# Substitutions in a minibinder against a STAS/SEC14 domain protein

Our target is a STAS/SEC14 domain-containing protein from Pirellulaceae, or possibly one domain of it: MSDTCIGMLEHPEYLEFVISGDPTEQEWISLLHEIVESISRTGKPRVFIDASQIDHPVDSMIRYRMGIRTGETFGVLARIAALRPVWNDDNFWETVATNRGAIAKSGEDRSALIEWLLCDE

We start from this 91-residue minibinder: EIYRKVAEFEAELPAGNEVEVEVVRDKELDVYEIDVKDKENKKHIFFAIGENTLEVYVNGKQVKKEKIKQEEAFSKVSKALGLSEDLKLVN

Let's get to know the site. The target offers a mostly helical surface, with hydrophobic M61, Y64, I68, F92 and V96 among charged D59, R65, R69 and R100. The binder meets it with a beta sheet and the adjoining loops.

All structures and changes in binding here are computed predictions, untested by experiment. Each trial makes substitutions in the best design so far, which I'll call the incumbent.

## Trial 1: D26E+H44F

We begin with D26E+H44F, which ranks worse, so the starting design stays. On binder strand 2, D26 forms a salt bridge with target R65; on strand 4, H44 hydrogen-bonds to target S60 and rests against F92. The variant cannot be placed reliably on the target. Phenylalanine cannot make that hydrogen bond, a plausible cost, though the longer acid at 26 may also contribute.

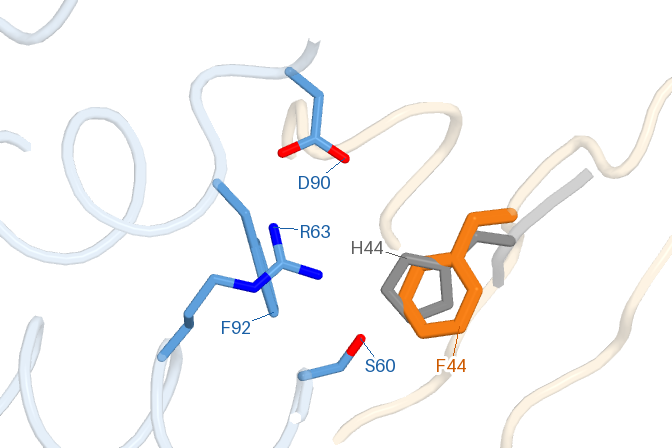
H44F overlaid on the earlier pose near target S60 and F92, with the old side chain gray, the new one orange and target residues blue. These views use one predicted model apiece and draw its polar contacts as dashes; only those that persist from model to model count as bonds in the text.

## Trial 2: V36I+Q62M

V36I+Q62M is predicted to be neutral and is not kept. Binder position 36, on strand 3, makes no lasting target contact with either side chain. On strand 6, Q62 hydrogen-bonds to target N99, whereas methionine simply lies against it. Perhaps that is a roughly even trade.

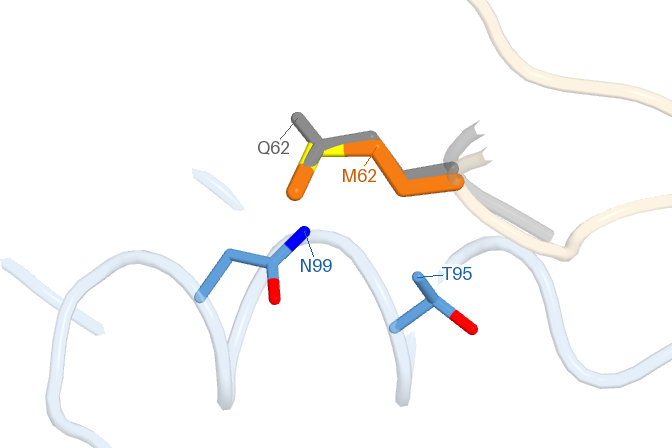
Q62M beside target T95 and N99.

## Trial 3: E33I+I34V

With E33I+I34V, both on strand 3, the ranking hardly moves, and the incumbent stays. Isoleucine at 33 retains the glutamate's packing against target M61 and Y64 but loses R65, salt bridge included. Valine at 34 gives up a faint contact with M61, and binder E22 also leaves that methionine. The salt bridge seems dispensable here, possibly because hydrophobic packing compensates.

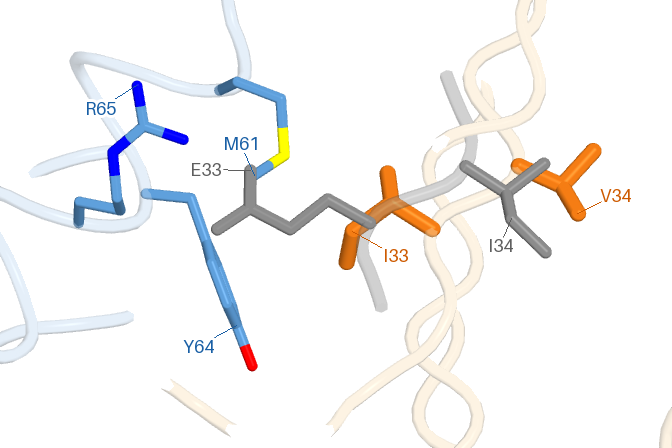
E33I+I34V with target M61, Y64 and R65.

## Trial 4: D26W+F46M

D26W+F46M ranks far worse and is dropped. In the incumbent, F46 on strand 4 nestles among target S60, M61, Y64 and F92, while binder D26 pairs with target R65. No dependable arrangement emerges for the variant. Flexible methionine may fill the ring's space poorly, and tryptophan swaps a complementary charge for bulk; we cannot separate the two.

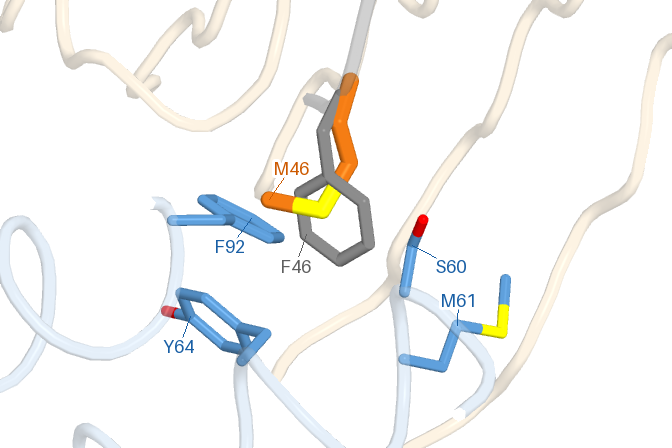
F46M superimposed on the earlier pose among target S60, M61, Y64 and F92.

## Trial 5: L29V+N59Y

Next come two loop substitutions, L29V+N59Y, which rank about level with the incumbent. The shorter valine keeps leucine's contact with target I68 but no longer reaches R65, and binder position 59 only grazes target D90 either way. Elsewhere, binder D35 gains a hydrogen bond to target S60 and packing against M61, and binder K37 forms a salt bridge with target D59. These additions bring no net predicted benefit, and we keep the incumbent.

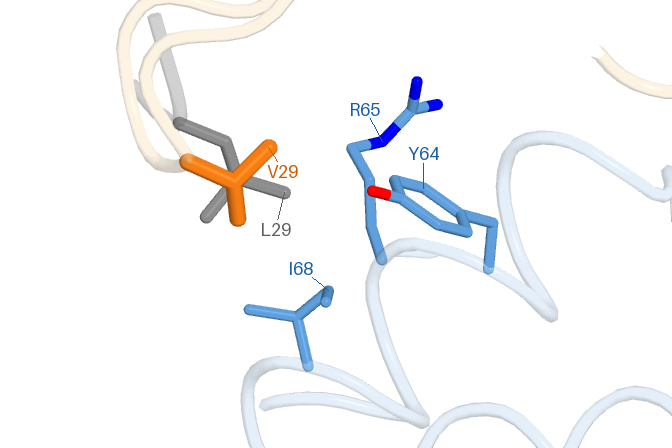
L29V near target Y64, R65 and I68.

## Trial 6: E22M+Y57I

The modelled interface deteriorates sharply with E22M+Y57I, so neither is retained. Binder E22, on strand 2, touches target M61 and sits near the like-charged D59. Binder Y57, on strand 5, lies across target Y64, F92, T95 and V96. The variant's placement is uncertain. Since removing a charge repulsion should be tolerable, I suspect the loss of the broad aromatic ring, though this pair cannot prove it.

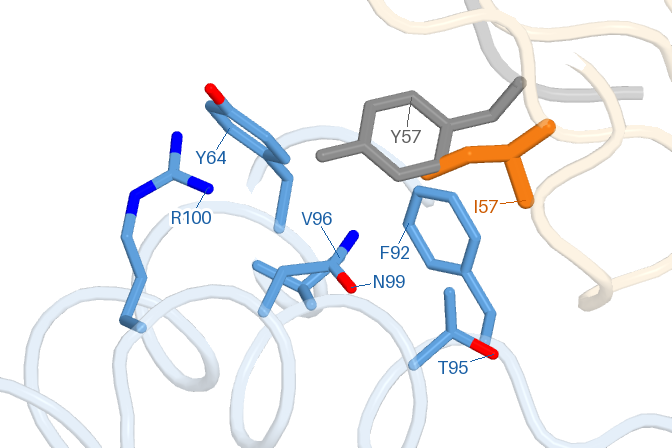
Y57I with target Y64, F92, T95 and V96.

## Trial 7: I34L+F46Y

I34L+F46Y is predicted to be deleterious, and the incumbent stands. Leucine at 34 loses the marginal contact with target M61. Tyrosine at 46 meets the same target residues as phenylalanine: S60, M61, Y64 and F92. The contacts therefore explain little. One possibility is that the added hydroxyl sheds water in largely hydrophobic surroundings without finding a partner.

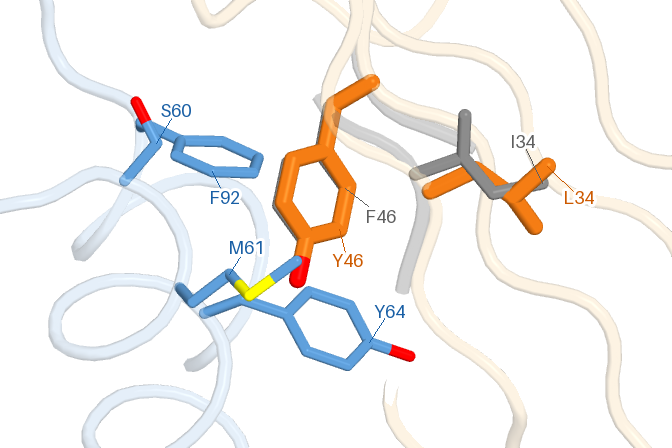
I34L+F46Y with target S60, M61, Y64 and F92.

## Trial 8: F46W+E55Y

For F46W+E55Y, the ranking is much worse, and we discard the pair. The model offers no trustworthy complex, so we reason from the incumbent. Tryptophan may be too large for the space F46 occupies by target M61, Y64 and F92. On strand 5, tyrosine cannot reproduce the salt bridge from E55 to target R100. Either change could be responsible.

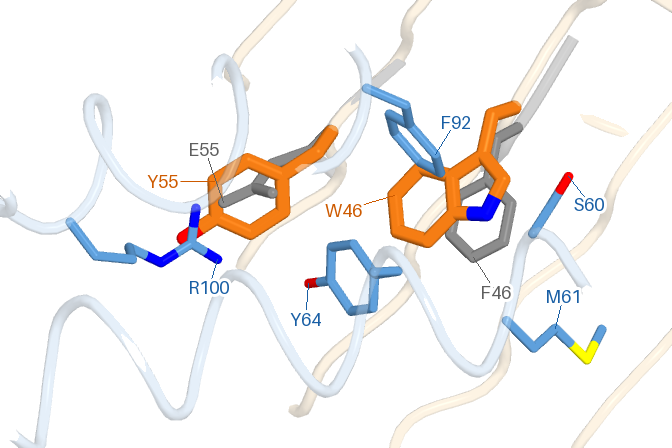
F46W+E55Y laid over the earlier pose, with target M61, Y64, F92 and R100.

## Trial 9: Y57Q+Q62G

Y57Q+Q62G is predicted to be strongly deleterious and is set aside. The variant has no reliable position on the target. Glutamine probably cannot replace the tyrosine ring against target Y64, F92, T95 and V96. Glycine removes the side chain that hydrogen-bonds to target N99, and it may also loosen the strand.

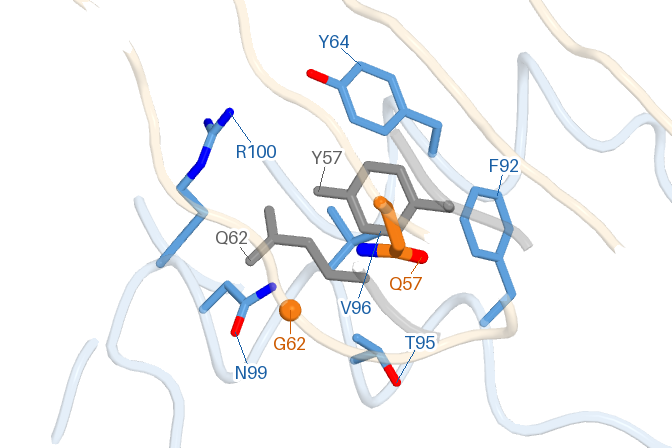
Y57Q+Q62G near target Y64, F92, V96 and N99.

## Trial 10: H44D+Q62M

With H44D+Q62M the modelled interface improves, and this becomes the incumbent. Aspartate at 44 keeps the hydrogen bond to target S60 while giving up histidine's contact with F92. Methionine at 62 again replaces the hydrogen bond to target N99 with packing, and binder K37 gains a hydrogen bond to S60.

Q62M belongs to a neutral pair in trial 2, which points toward H44D, perhaps because a carboxylate is a good acceptor for a serine hydroxyl. Neither substitution is tested alone, however.

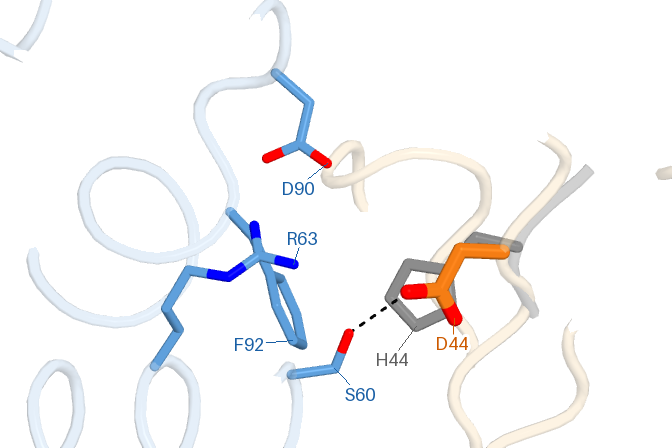
H44D beside target S60, R63, D90 and F92.

## Trial 11: A11L+V36I

A11L+V36I ranks better, so we carry both forward. Neither position 11, on strand 1, nor position 36 contacts the target consistently, before or after. Elsewhere, binder Y3 now meets target R65 and binder L29 meets target Y64, while K37 loses its hydrogen bond to target S60. The larger hydrophobic side chains may adjust the binder's own packing, but direct contacts do not explain the gain.

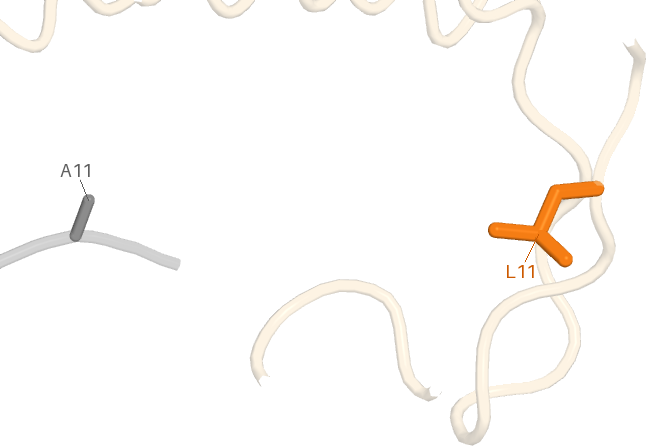
A11L, with the old binder overlaid on the new pose and no target residue near enough to draw.

## Trial 12: V31I+E40K

V31I+E40K ranks worse and is not adopted. On strand 3, isoleucine turns valine's glancing contact with target Y64 into real packing, and binder E55 gains a hydrogen bond to the same tyrosine. Loop position 40 has no persistent target contact in either form. The contacts don't account for the decline; the charge reversal might be unfavorable toward an arginine-rich site.

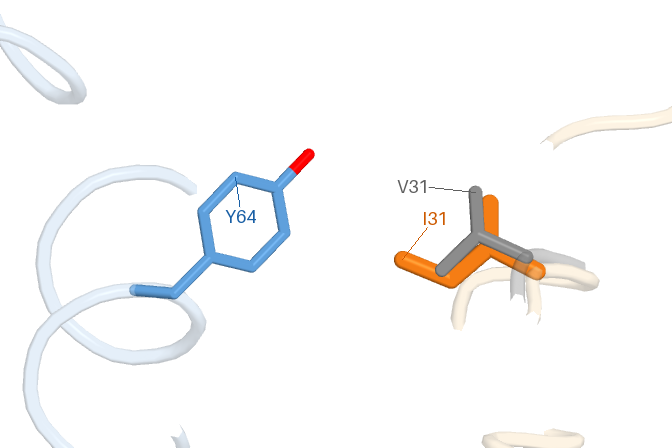
V31I next to target Y64.

## Trial 13: D26N+V31I

D26N+V31I is predicted to be beneficial and gives us a new incumbent. By now binder D26 only brushes target R65, as does the asparagine replacing it. I31 again presses against target Y64, and E55 again hydrogen-bonds to it, while binder E33 loses its packing against target Y64 and R65.

Compare this with trial 12. Both variants contain V31I, so their difference comes from having D26N in place of E40K. We still don't know what V31I does alone.

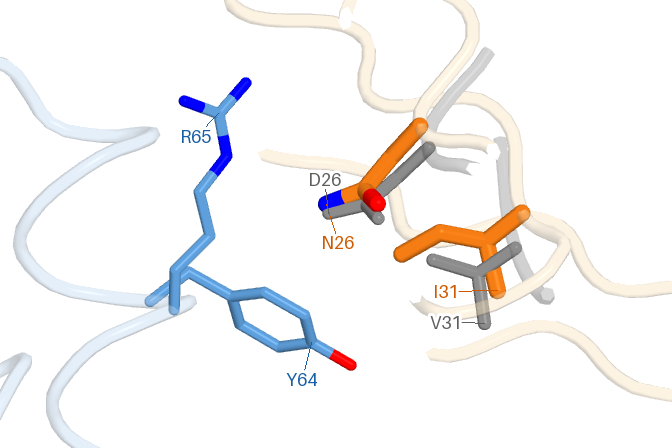
D26N+V31I with target Y64 and R65.

## Trial 14: A48I+Y57A

Under A48I+Y57A the modelled interface deteriorates greatly, leaving the incumbent in place. Binder A48, on strand 4, and Y57 both lie against target Y64, and the variant finds no convincing fit. Alanine at 57 likely leaves the patch around target F92 and V96 uncovered, while isoleucine at 48 may crowd Y64.

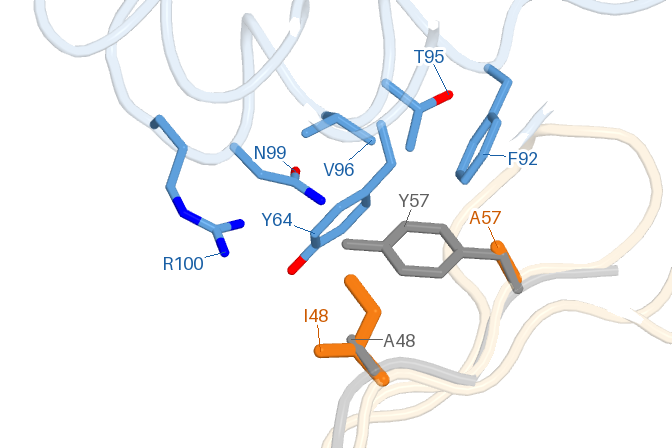
A48I+Y57A placed on the earlier pose, with target Y64, F92, T95 and V96.

## Trial 15: I34A+K42G

I34A+K42G ranks far worse and is not kept. Position 34 still skims target M61, and position 42, on strand 4, has no stable target contact either way. Binder E22 leaves target M61 and D59, binder D35 gains a hydrogen bond to target S60, and binder K65 approaches the like-charged target R100. These shifts seem small for so large a drop. Removing hydrophobic bulk and putting glycine into a strand may weaken the sheet itself.

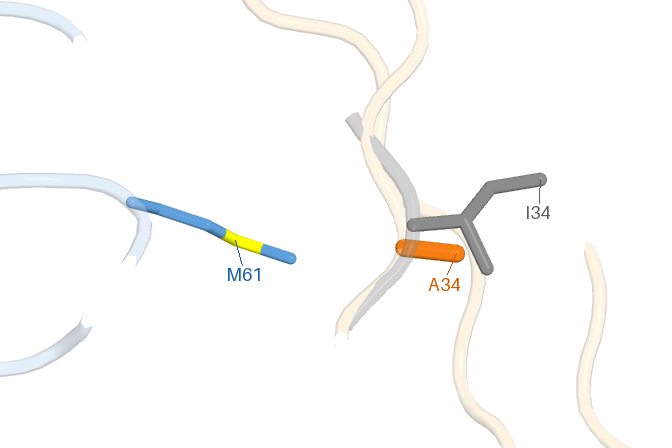
I34A near target M61.

## Trial 16: R4K+L54V

The prediction for R4K+L54V is neutral, so the incumbent remains. These conservative substitutions sit on binder strands 1 and 5, and neither the old nor the new residues engage the target steadily, which fits the outcome.

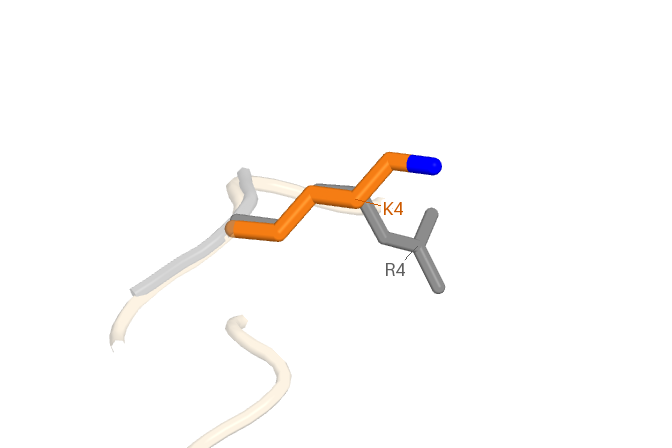
R4K, with no target residue close enough to show.

## The resulting design

The overall best is the design from trial 13, carrying A11L+D26N+V31I+V36I+H44D+Q62M. It ranks far better than the start, and its interface is predicted with confidence.

Here is its sequence: EIYRKVAEFELELPAGNEVEVEVVRNKELDIYEIDIKDKENKKDIFFAIGENTLEVYVNGKMVKKEKIKQEEAFSKVSKALGLSEDLKLVN

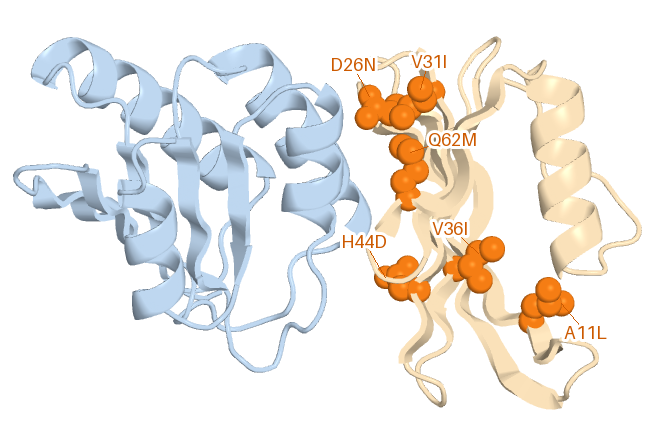
The whole final complex, with the target pale blue, the binder pale orange and side chains that differ from the start as orange spheres.

## What this target wants from a binder

The predictions favor an aromatic center: binder F46 against target S60, M61, Y64 and F92, and binder Y57 against target Y64, F92, T95 and V96. Every variant replacing either ranks worse, though each carries a second substitution. Around them, the favored design uses aliphatic side chains, with L29, I31 and A48 on target Y64, L29 also on I68, and V24 on M61.

At the rim, the favored design has polar partners. Binder D44 accepts a hydrogen bond from target S60, binder E55 engages target Y64 and R100, and binder Y3 hydrogen-bonds to target E25. Binder E28 and E33 pair with target R69 and R65, although the latter bridge appears replaceable. Binder position 26 need not be charged, and 62 accommodates glutamine or methionine.

As for what to avoid, the predictions argue against resizing or adding polarity to the central aromatics and, more tentatively, against phenylalanine at 44 or lysine at 40. They also favor looking after the sheet: the pair adding hydrophobic bulk at 11 and 36 ranks better, while the pair trimming 34 and 42 ranks far worse, although these positions have little or no contact with the target.